Interviewer: The target is the ferric uptake regulation protein from Alcanivoracaceae, with this sequence: MADNREAQLDIAQRRCEARGLRLTPQRRQVMALLLGHEAPVSAYDLLDELQREHQPGAKPPTIYRALDFLVSAGLAHRLASTNRYLACDHLACDHGHEAGTLFLVCDECGVVREAPMDSPLRRQLNRSLDREGFHADAQPLEMHGRCDRCG

The binder is a nanobody, numbered sequentially rather than by an antibody scheme, and it starts as: QVQLVESGGGLVQAGGSLRLSCAASGLTRPIDNWGWFRQAPGKEREFVAAINNDGSTNYADSVKGRFTISRDNSKNTQYLQMNSLKPEDTAVYYCAAWVFGSSGGGGLQEYWGQGTQVTVSS

Where does it sit?

Designer: On a largely helical surface, where target Y44, P60, P61 and Y64 form a nonpolar patch bordered by charged D48, R65, D68 and R78. All structures and outcomes here come from computation, not measurement. Each trial is compared with the template, the best design so far.

Interviewer: What does A50F+G106L do to the binder?

Designer: The modelled interaction gets much weaker, with no reliable placement. In the template, A50 in CDR2 rests against target Y44 and P60, and the G106 backbone in CDR3 hydrogen-bonds to target D68. Either larger side chain may lack room.

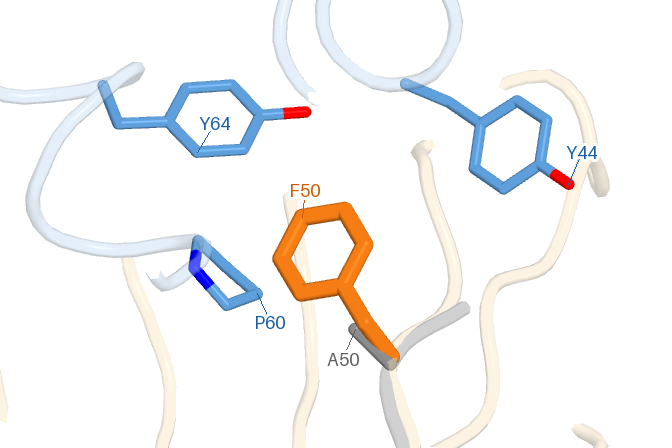
Binder A50F near target Y44, P60 and Y64, with the old side chain gray, the new one orange and target residues blue. The close-ups each come from a single predicted structure, whose polar contacts are dashed; the text follows the consensus of the predictions, so the two can differ.

Interviewer: And N33T+D54T?

Designer: That is expected to reduce affinity sharply. Binder N33 in CDR1 hydrogen-bonds to target Y64, and D54 forms a salt bridge with target R84. Threonine is shorter and uncharged, so it may preserve neither, though the new arrangement is uncertain.

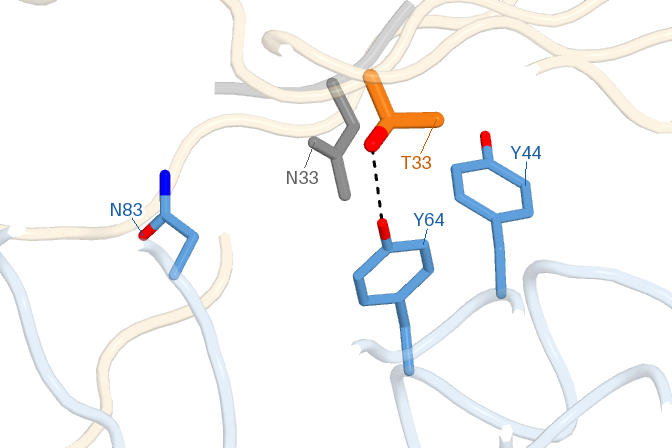
Binder N33T beside target Y44, Y64 and N83.

Interviewer: How about T57P+F100T+E110I?

Designer: Predicted affinity falls steeply, and no dependable complex emerges. Binder T57 only grazes the target, but F100 lies against target R78 and N83, and E110 pairs with target R65. Losing the ring or the charge could hurt, as could proline's backbone constraint.

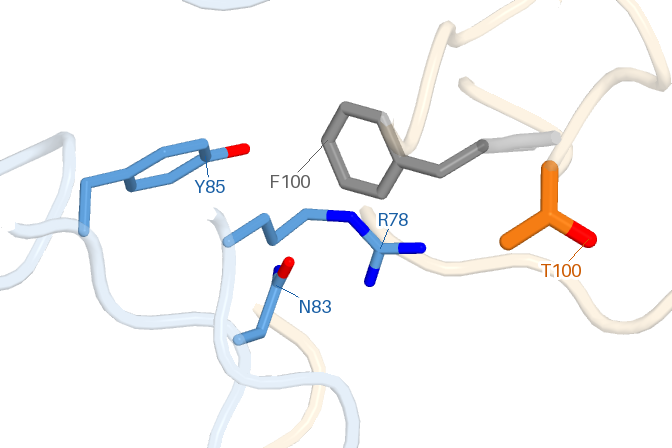
Binder F100T, overlaid on the earlier pose, with target R78, N83 and Y85.

Interviewer: What comes of N33L+G101P+G105S?

Designer: The modelled interaction gets stronger, and this becomes the template. L33 gives up asparagine's hydrogen bond but nestles among target Y44, P60, P61 and Y64, whose rings plausibly suit leucine. P101 loses glycine's backbone bond to target R78, S105 makes only glancing contact, and binder D54 loses its salt bridge. Leucine is a likely contributor, but no replacement is isolated.

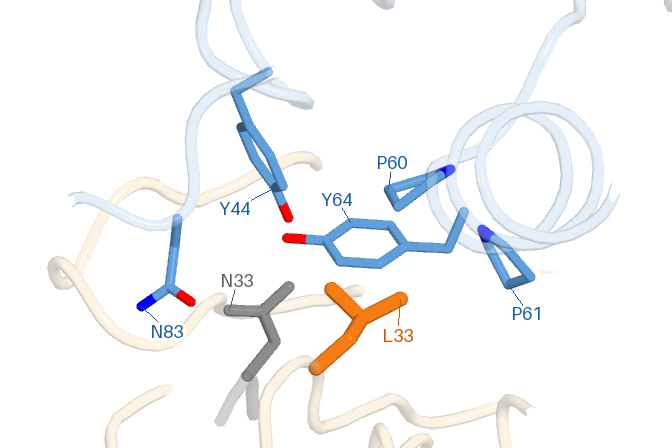
Binder N33L among target Y44, P60, P61 and Y64.

Interviewer: What about W98Y+F100L?

Designer: The pair is expected to enhance affinity, and both carry forward. Y98 keeps tryptophan's contact with target P61, while L100 retains target R78 but leaves Y64 and D68. The backbones of binder S103 and S105 gain hydrogen bonds to R78, so smaller side chains may let CDR3 settle better.

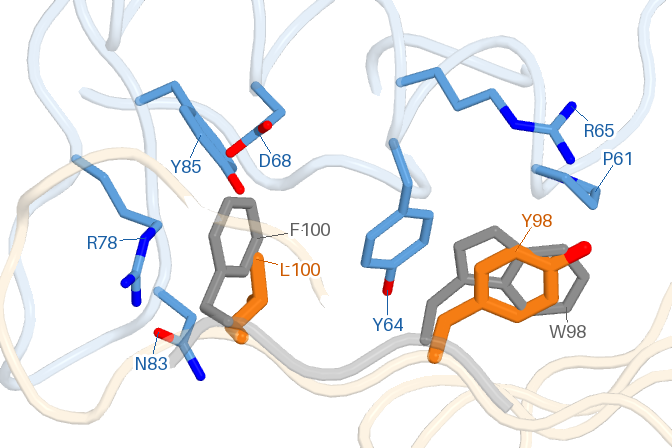
Binder W98Y+F100L with target P61, Y64, D68 and R78.

Interviewer: And L100W+S103D+G106M?

Designer: The modelled interaction gets far weaker. W100 adds contacts with target D68 and Y85, but neither D103 nor M106 holds the target steadily, and CDR3 loses backbone hydrogen bonds to target R78 and D68. Added bulk may displace the loop, costing more than tryptophan gains.

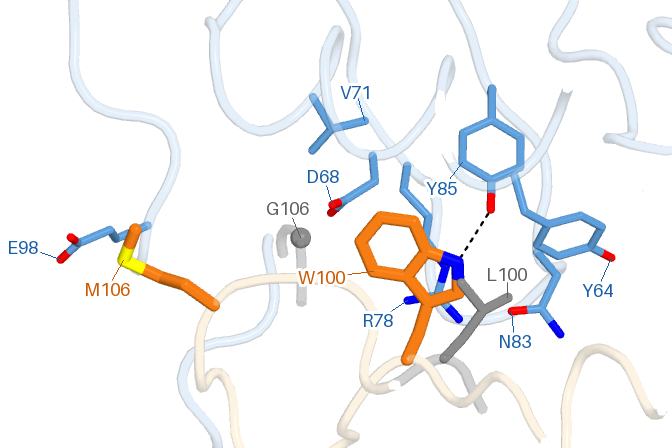
Binder L100W+G106M near target D68, V71, R78 and Y85.

Interviewer: How does L33I+S56L+L108V fare?

Designer: Expected affinity drops greatly, leaving no trustworthy placement. In the template, L33 meets target P60, P61 and Y64, L108 meets target Y64, R65 and D68, and S56 is peripheral. Isoleucine and valine branch nearer the backbone than leucine, so they may fit poorly despite similar chemistry.

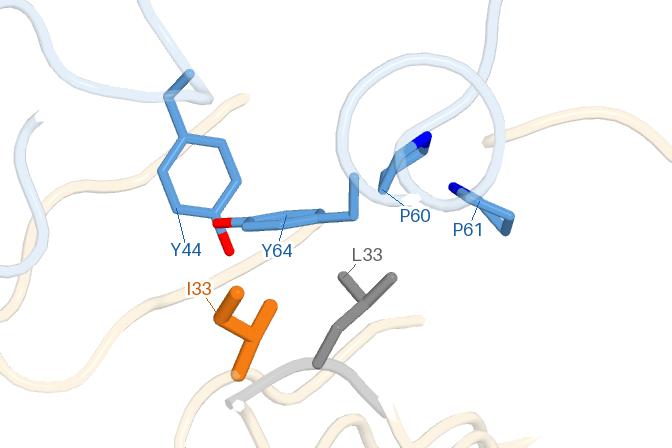
Binder L33I beside target Y44, P60, P61 and Y64.

Interviewer: What happens with L33Y+S56W+S105D?

Designer: It is expected to reduce affinity severely. Tyrosine might crowd leucine's place by the target prolines, and aspartate might disturb the backbone bond from binder S105 to target R78. The structure is too uncertain to tell.

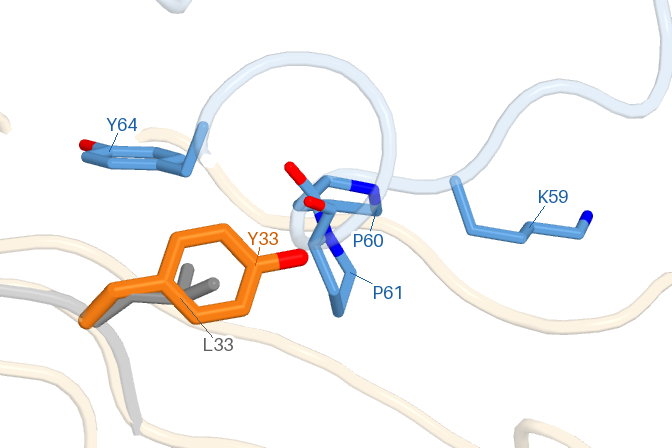
Binder L33Y, overlaid on the earlier pose, with target K59, P60, P61 and Y64.

Interviewer: And L33G+N52Q+G107S?

Designer: Here the modelled interaction gets much weaker, and the binder shifts. Its N52 contacts target Y44 and Y64 in the template, whereas Q52 lies against target G20, L21 and R22. G33 leaves the nonpolar patch, and S107 lacks glycine's bond to target D68. Removing leucine may release an anchor.

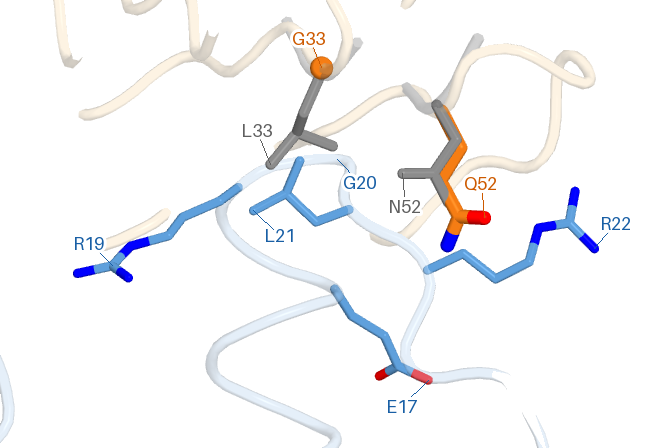
Binder N52Q+L33G near target R19, G20, L21 and R22, with the old binder overlaid on the new pose.

Interviewer: What does T57L+N58F+L100Y give?

Designer: A large loss of predicted affinity. In the template, T57 has no stable partner, N58 touches target P60, and L100 touches target R78. The variant has no convincing placement, so contacts cannot explain the loss.

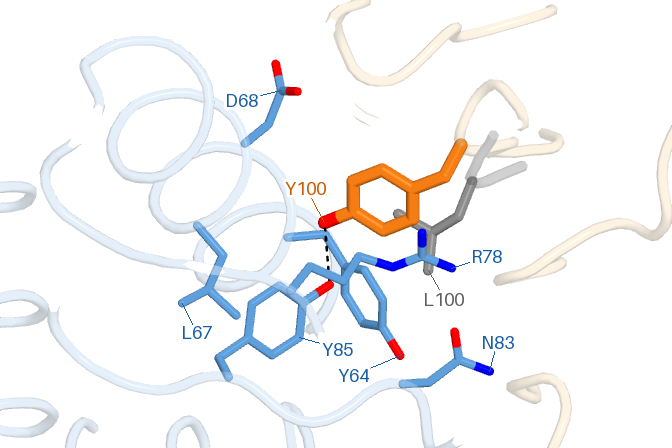
Binder L100Y among target Y64, D68, R78 and Y85.

Interviewer: How about G104R+L108F+E110G?

Designer: The modelled interaction becomes far weaker. The binder moves to another surface, with R104 against target F134, F108 against target L125, L129 and L141, and G110 bonding to the target backbone. Losing the salt bridge from E110 to target R65, or the fit of L108, may undermine the original site.

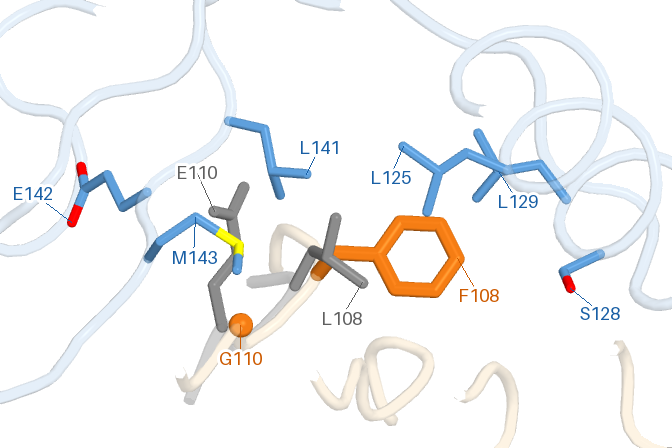
Binder L108F+E110G near target L125, L129, L141 and E142, with the old binder overlaid on the new pose.

Interviewer: And N58W+G104A?

Designer: Expected affinity is essentially unchanged, so the template stays. W58 reaches target Y44 and L47 as well as P60, and A104 engages target A80 and Q139. However, binder F47 and A50 lose P60, and S105 loses its bond to target R78, perhaps offsetting the gains.

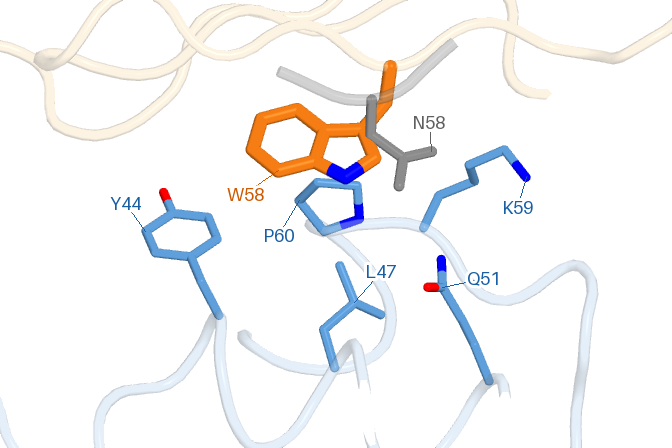
Binder N58W beside target Y44, L47 and P60.

Interviewer: What follows from L33V+P101D?

Designer: The pair is expected to reduce affinity greatly, and the binder's position becomes unclear. Valine may not span target P60, P61 and Y64 as leucine does. In the current template, the P101 backbone bonds to target R78, and aspartate could loosen that stretch of loop.

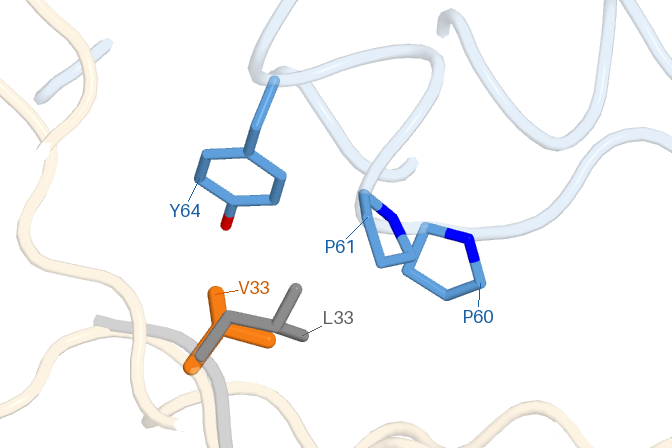
Binder L33V, overlaid on the earlier pose, with target P60, P61 and Y64.

Interviewer: What about S56R+N58W+G107R?

Designer: The modelled interaction gets stronger, making this the template. Where serine only brushes target Y44, R56 forms a salt bridge with target D48. R107 trades a backbone bond to target D68 for a salt bridge and touches S72, while W58 again covers target Y44, L47 and P60. Since N58W+G104A makes no clear difference, the new charge pairs probably matter, though neither is tested alone.

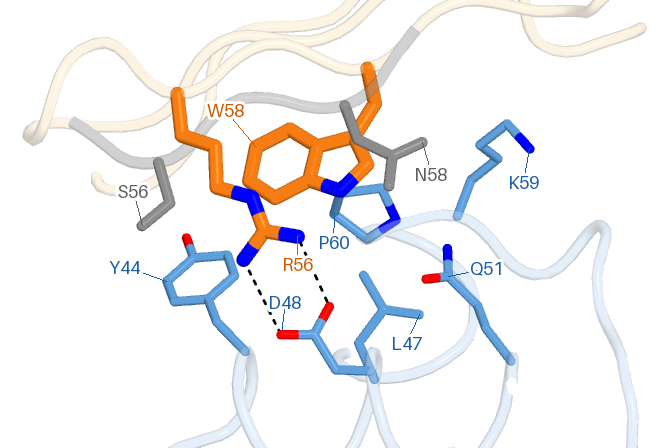
Binder N58W+S56R with target Y44, L47, D48 and P60.

Interviewer: And L100Y+S102R+G104D?

Designer: That is expected to reduce affinity sharply. Y100 exchanges leucine's contacts with target R78 and N83 for Y44 and Y64, and R102 brings a positive charge close to R78. D104 gains hydrogen bonds to target H77 and R78, but binder L33 loses target Y64, and F37 and F47 lose target P61. Repulsion and disturbed central packing may both contribute.

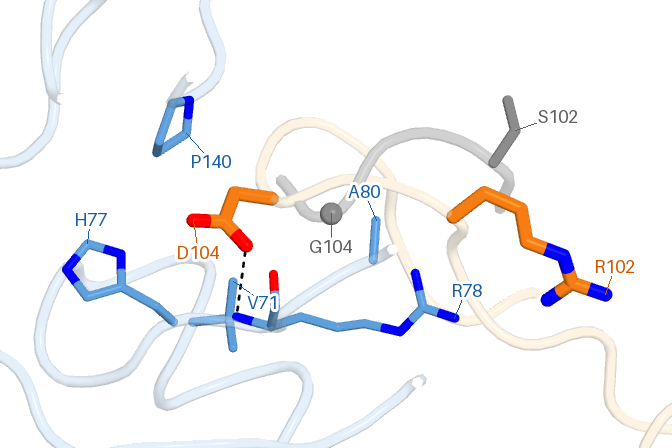
Binder G104D+S102R near target V71, H77, R78 and P140.

Interviewer: Which design is best overall?

Designer: The one carrying N33L+S56R+N58W+W98Y+F100L+G101P+G105S+G107R. Its modelled interaction is far stronger than at the start, and its interface is predicted with confidence. Its sequence is: QVQLVESGGGLVQAGGSLRLSCAASGLTRPIDLWGWFRQAPGKEREFVAAINNDGRTWYADSVKGRFTISRDNSKNTQYLQMNSLKPEDTAVYYCAAYVLPSSGSGRLQEYWGQGTQVTVSS

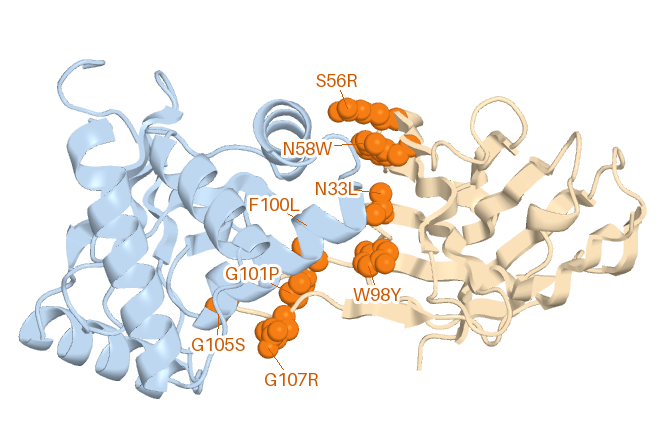
The final complex, with the target pale blue, the binder pale orange and side chains that differ from the start as orange spheres.

Interviewer: What does this target want from a binder?

Designer: The predictions favor a nonpolar center, with binder L33 and L108 and aromatic F37, F47, W58 and Y98 covering the patch around target Y44, P60, P61 and Y64. At the rim they favor opposite charges, pairing binder R56, R107 and E110 with target D48, D68 and R65, respectively. In CDR3 they favor leucine at 100 and a backbone that can hydrogen-bond to target R78 and D68.

They argue against replacing binder L33 or L108, putting tyrosine or tryptophan at 100, removing the charge at 110, or placing a positive charge beside target R78. Every trial combines replacements, so these preferences for individual positions remain inferences.